Client: The target is the large ribosomal subunit protein bL25 L25 domain-containing protein from Paenibacillaceae.

Target sequence: MSTCFQALQRMPMNRAGLKRLRNSGRLPAIVFGSETENVQIHLCAKEFGRWMRTGEGGMIRLNLENHGPMVVSLEAVQRDPVTQDYLHADFIRVKEEEIAQA

Starting minibinder sequence: SEITPREAAELFEEMEGNEEAIKAAFGSKDLYEEMLKPVRRGHEYDEETVRYKLRNAAEALEREGEFRRARRIRRELRR

Backbone model:
Amino acid sequence: MSTCFQALQRMPMNRAGLKRLRNSGRLPAIVFGSETENVQIHLCAKEFGRWMRTGEGGMIRLNLENHGPMVVSLEAVQRDPVTQDYLHADFIRVKEEEIAQA
Amino acid sequence: SEITPREAAELFEEMEGNEEAIKAAFGSKDLYEEMLKPVRRGHEYDEETVRYKLRNAAEALEREGEFRRARRIRRELRR
């Protein structure tokens, strides 16, 4: 069963901008491994937290509006040590032809 | 004060050759290289994210016994 997140591209933000983004329920993130450029994004924080709690780990699909679907692997995550909230995620793109998946 | 992309690249490079520190700070060598290349060219990421990764780098270097390199990073984080 594959997990899929809806993501939107964003520009770099200062601390206040990131706080507003998080307060609106979005998790800031970066997708690395694009041949042209890395992409800064945001996605639903509650869905990400739910996925993290399943413990499945591994690869997920991202639907990114200007880039179409892609497969990524979670490489790192930043958490607030007090609230336990996720603050930022790093994904690296995995080319689909490199993985035989159903 | 801000840490510029070029300054950040130099500080991340304190981990060069220490794969355990790189894995602790970035999750993988691949991610480290994918982030470092654009930062060397002046690409701006959220400064909060850059500072977080530098703190992780300093902590990882300390665990590996690289105290002088970690101290350099921590000095710049106080800016």

Consultant: All structures and effects on binding here are computed estimates, with no experimental test behind them.

Client: With the starting design as the reference, the best so far, what does the binder change Y45→Q do?

Consultant: Y45 lies in a binder loop, resting against target I30 and Q40 and hydrogen bonding to target N38. Predicted affinity falls sharply. The variant has no reliably modeled bound position. Glutamine can still form hydrogen bonds, so the likely loss is the broad packing surface of the ring.

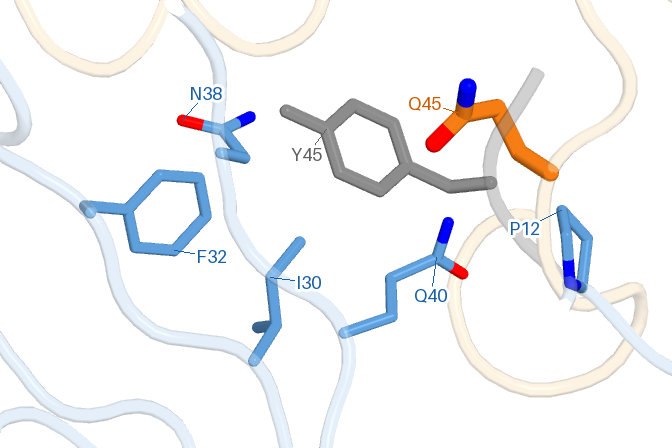
Y45→Q near target I30, N38 and Q40, with the old side chain gray, the new one orange and target residues blue. Only one of the repeated predictions is pictured each time, with dashes for its possible hydrogen bonds; some don't hold up in repeat predictions, and the text doesn't count them.

Client: How does Y52→S fare?

Consultant: Y52, in the binder's fourth helix, leans on target Q78. The predicted effect is strongly negative. The new contacts are uncertain, but serine is probably too short to cover the surface that tyrosine reaches.

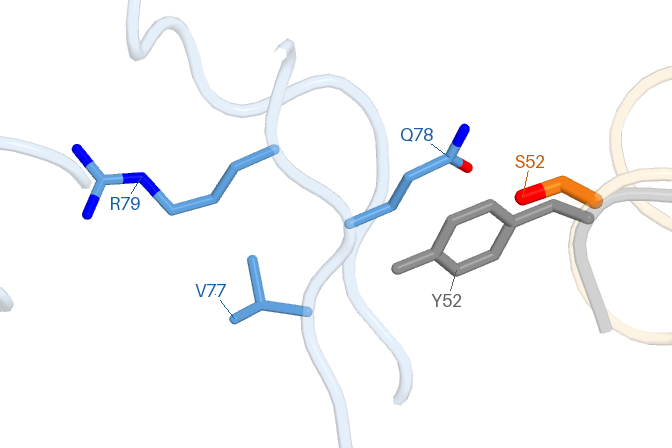
Y52→S, overlaid on the reference pose, near target V77, Q78 and R79.

Client: What about L31→N together with E48→Y?

Consultant: L31, in the binder's third helix, contacts target F32 and D90. E48, in the fourth, lies against target L18 and forms a salt bridge with R22. The pair is inferior by the score. No dependable complex emerges. A polar group beside F32 or the loss of a charge pair could be responsible, and this trial cannot separate them.

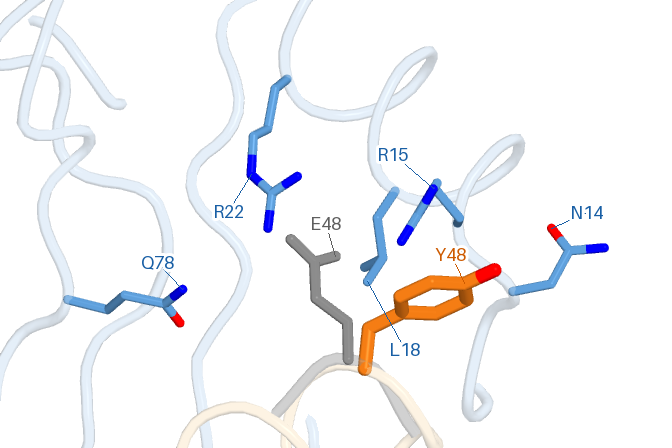
E48→Y, overlaid on the reference pose, near target R15, L18 and R22.

Client: And L31→G by itself?

Consultant: This removes the side chain that meets target F32 and D90. The variant is expected to be a much weaker binder. Its placement is unresolved, but glycine offers little packing surface and tends to destabilize helices, and either could matter.

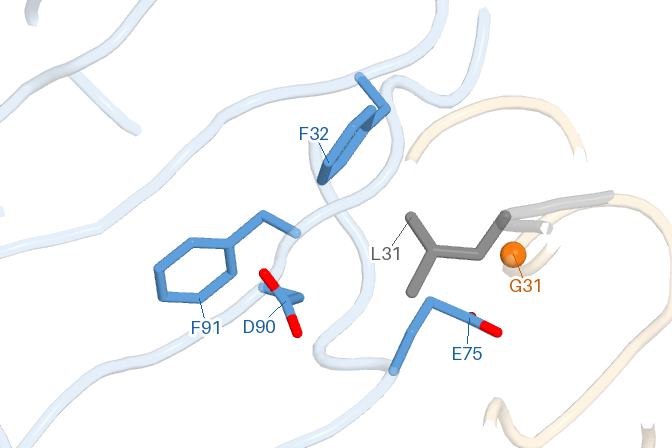
L31→G, overlaid on the reference pose, near target F32, E75 and D90.

Client: What happens with Y45→K?

Consultant: Lysine replaces the loop tyrosine that engages target I30, N38 and Q40. The change is predicted to diminish binding greatly. The bound arrangement is unclear, though a flexible, charged chain seems no better than glutamine at standing in for a flat ring.

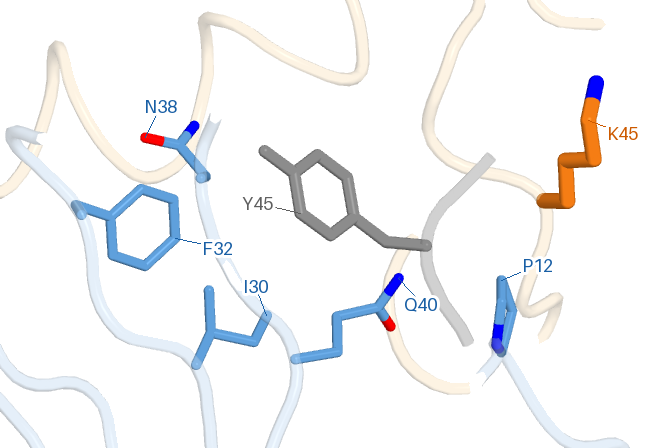
Y45→K, overlaid on the reference pose, near target I30, N38 and Q40.

Client: How does the trial with S28→K and E34→S turn out?

Consultant: Binder S28, in a loop, hydrogen bonds to target E75. Binder E34, in the third helix, touches target F32 and makes a backbone hydrogen bond to N38. The variant is far inferior by the score. Its contacts cannot be assigned with confidence. Lysine may fit poorly where serine makes a short polar link, but this pair alone cannot show which change is responsible.

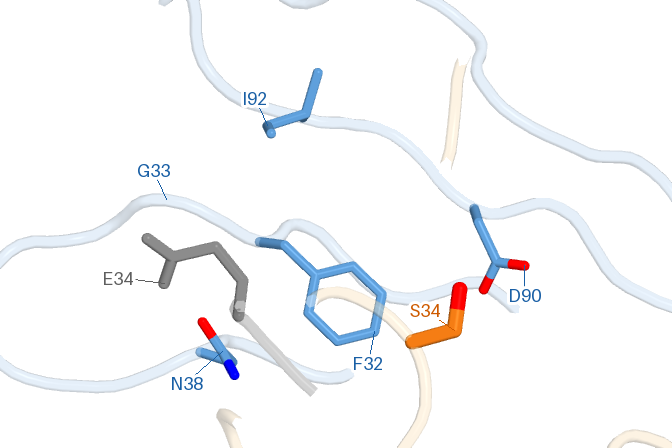
E34→S, overlaid on the reference pose, near target F32, G33 and N38.

Client: What does F26→K do?

Consultant: F26, in the binder's second helix, only grazes target E75 and A76. Predicted affinity falls steeply. There is no trustworthy bound model, and such slight contacts do not explain the result. The ring may support the binder's own fold in a way lysine cannot.

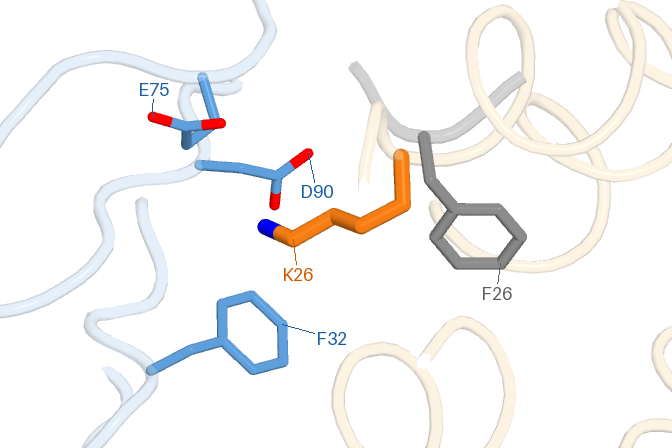
F26→K, overlaid on the reference pose, near target F32, E75 and D90.

Client: And E34→S alone?

Consultant: The glutamate, as before, rests on target F32 and bonds through its backbone to N38. The predicted effect is strongly positive, and this variant becomes the reference. Serine keeps both contacts, while binder L31 shifts its packing from target D90 to E75. These contacts do not readily explain the gain, though shedding a bulky, charged group beside F32 may help. The result also points to S28→K as the likely liability in the earlier pair.

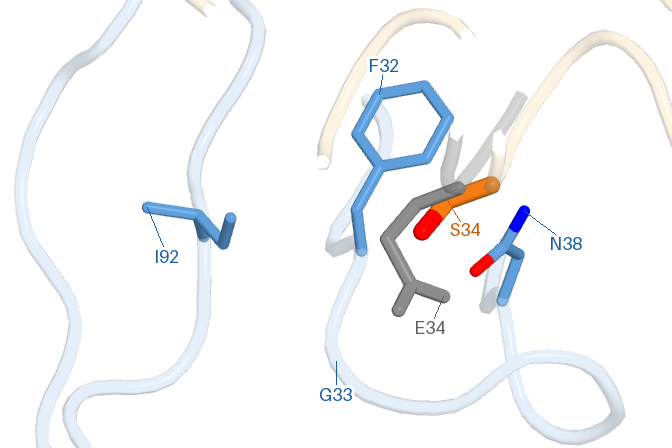
E34→S near target F32, G33, N38 and I92.

Client: With S34 carried forward, what about Y52→W?

Consultant: The tyrosine's packing partner is target Q78. This change is predicted to boost binding, so it joins the reference. Tryptophan retains Q78 and also reaches target V77, H88 and D90. The larger ring probably covers more of these strands, which fits the poor prediction for serine here.

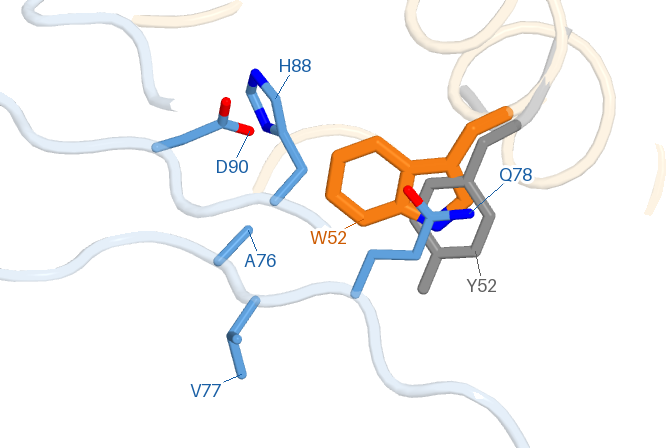
Y52→W near target V77, Q78, H88 and D90.

Client: How does L31→D compare with that reference?

Consultant: Binder L31 now sits against target F32 and E75. The aspartate variant is expected to be a far weaker binder. It has no well-defined placement. A negative charge is plausibly unwelcome between an aromatic ring and an acidic side chain, and aspartate also suits helices poorly.

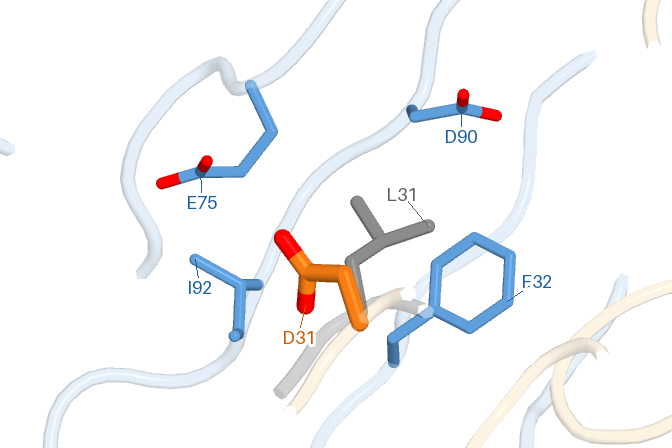
L31→D, overlaid on the reference pose, near target F32, E75 and D90.

Client: What comes of combining M35→R and E44→I?

Consultant: M35, in the binder's third helix, presses against target F32, while E44, in a binder loop, makes a backbone hydrogen bond to target Q40. Together the changes have a strongly negative predicted effect. The new interface is uncertain. Arginine may spoil the nonpolar contact with F32, although neither change is isolated here.

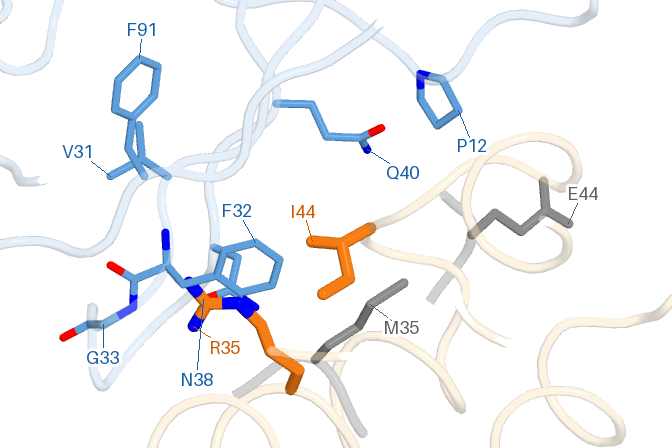
M35→R and E44→I, overlaid on the reference pose, near target P12, F32 and Q40.

Client: What does L31→G do now that S34 and W52 are present?

Consultant: The leucine being removed contacts target F32 and E75. Once again, predicted affinity falls a long way. Glycine hardly reaches F32, and binder S28 regains a hydrogen bond to target E75 that the current reference lacks. That bond apparently cannot offset lost packing or a less stable helix.

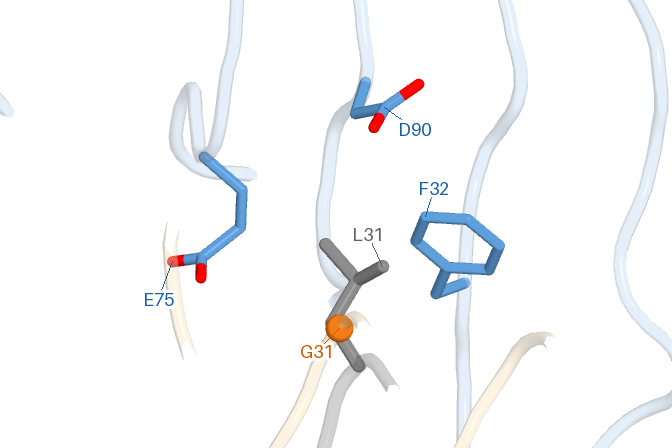
L31→G near target F32, E75 and D90.

Client: And D46→M?

Consultant: D46, in a binder loop, forms a salt bridge with target R10, hydrogen bonds to the backbone of M13 and touches L18. The variant is markedly inferior by the score. No reliable bound structure is available, but methionine can supply neither the charge nor a comparable hydrogen bond, which likely accounts for the loss.

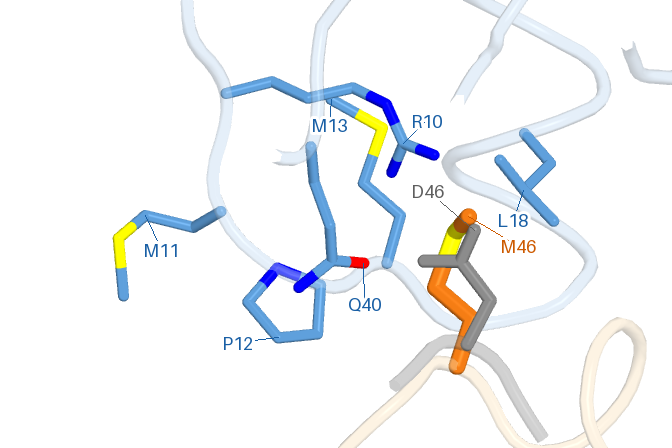
D46→M, overlaid on the reference pose, near target R10, M13 and L18.

Client: How about L31→A with P38→A?

Consultant: Both are in the binder's third helix, where L31 meets target F32 and E75, and P38 just brushes target N38. Predicted affinity rises substantially, and both changes enter the reference. A31 still packs against F32, A38 remains at the fringe of N38, and binder S28 recovers its hydrogen bond to E75. Unlike glycine, asparagine or aspartate, alanine offers a nonpolar side chain and favors a helix. Replacing proline may also steady that helix, but neither change can take the credit alone.

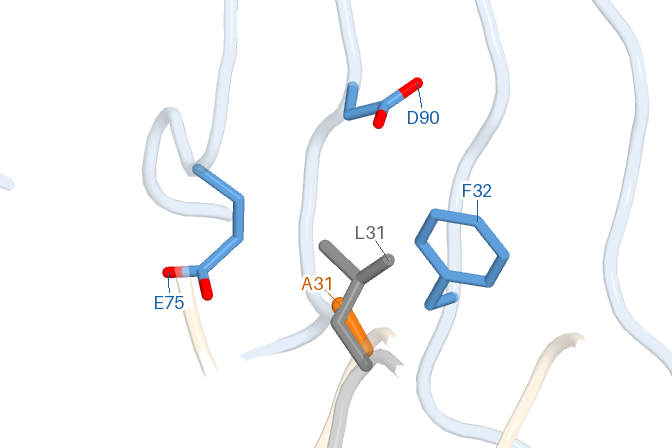
L31→A near target F32, E75 and D90.

Client: What does E44→I do on its own?

Consultant: Binder E44 bonds to target Q40 through its backbone. Predicted affinity is essentially unchanged, so the reference keeps glutamate. Isoleucine preserves the bond and adds contact with target P12, suggesting that the backbone matters more than the side chain here. This makes M35→R the likelier cause of the earlier loss, although the reference has since changed.

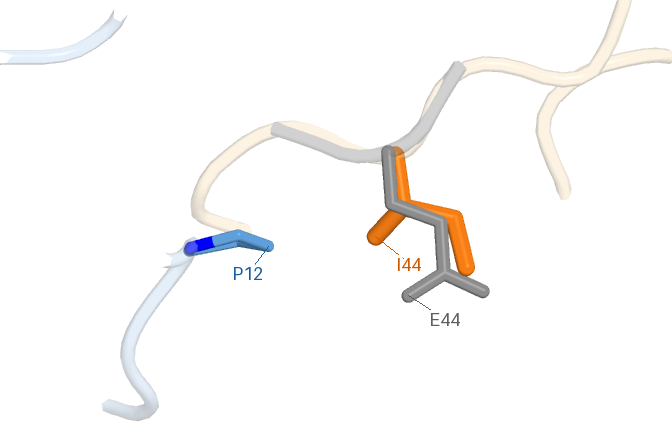
E44→I near target P12.

Client: And Y45→P?

Consultant: The binder's tyrosine still lies against target I30 and Q40 and hydrogen bonds to N38. The change is predicted to diminish binding, and the reference stands. Proline only skims Q40, binder E44 loses its bond to that residue, and binder T49 leaves target H88. Binder F26 gains packing with target F32, while binder S34 and D46 gain hydrogen bonds to the target's G33 backbone and Q40, respectively. These apparently fail to make up for the ring, consistent with the glutamine and lysine trials.

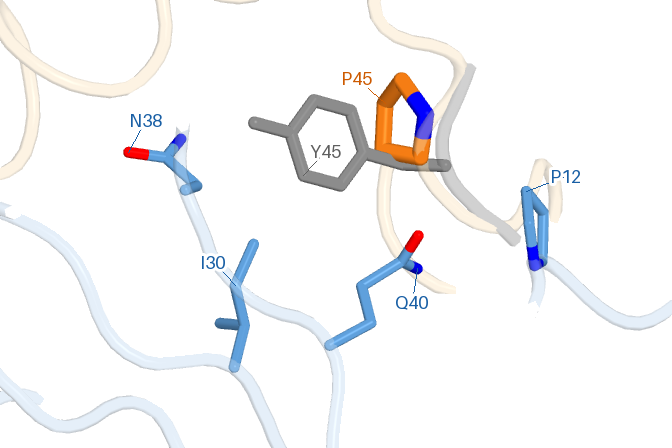
Y45→P near target P12, I30, N38 and Q40.

Client: Which design comes out best overall?

Consultant: It is the one carrying L31→A, E34→S, P38→A and Y52→W. Its interface is confidently modeled, and it is expected to be a much stronger binder than the starting design.

Final sequence: SEITPREAAELFEEMEGNEEAIKAAFGSKDAYESMLKAVRRGHEYDEETVRWKLRNAAEALEREGEFRRARRIRRELRR

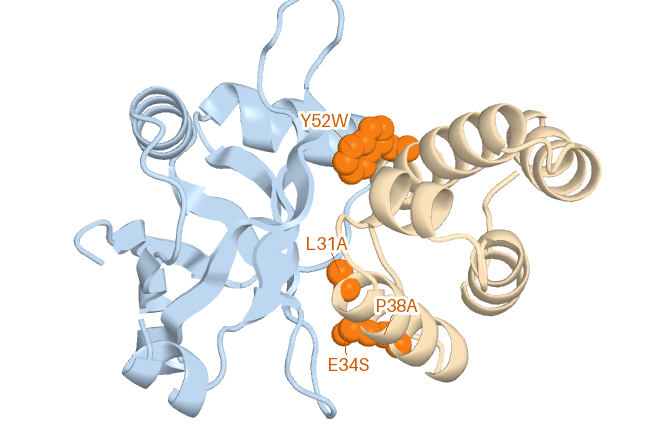
The whole final complex, with the target pale blue, the binder pale orange and side chains that differ from the start as orange spheres.

Client: What does this target want from a binder?

Consultant: The predictions favor aromatic side chains at two binder positions. Tyrosine at 45 covers target I30 and Q40 while bonding to N38, and tryptophan at 52 rests on target V77 and Q78 in the final model. Around target F32, they favor alanine at 31, serine at 34 and methionine at 35, with alanine at 31 assessed only alongside alanine at 38. In the final model, S34 also makes a further hydrogen bond to target N38.

Polar contacts surround this packing. The predictions support keeping binder D46 for target R10 and the M13 backbone, and probably binder S28 for target E75. Binder E48 and K53 form salt bridges with target R22 and D90, respectively, and binder T49 meets target H88, though no trial isolates their value. Position 44 appears more tolerant.

The predictions argue against glycine or aspartate at 31, removing the rings at 26, 45 or 52, and methionine at 46. Lysine at 28 and arginine at 35 also look unfavorable, on the less direct evidence of paired changes.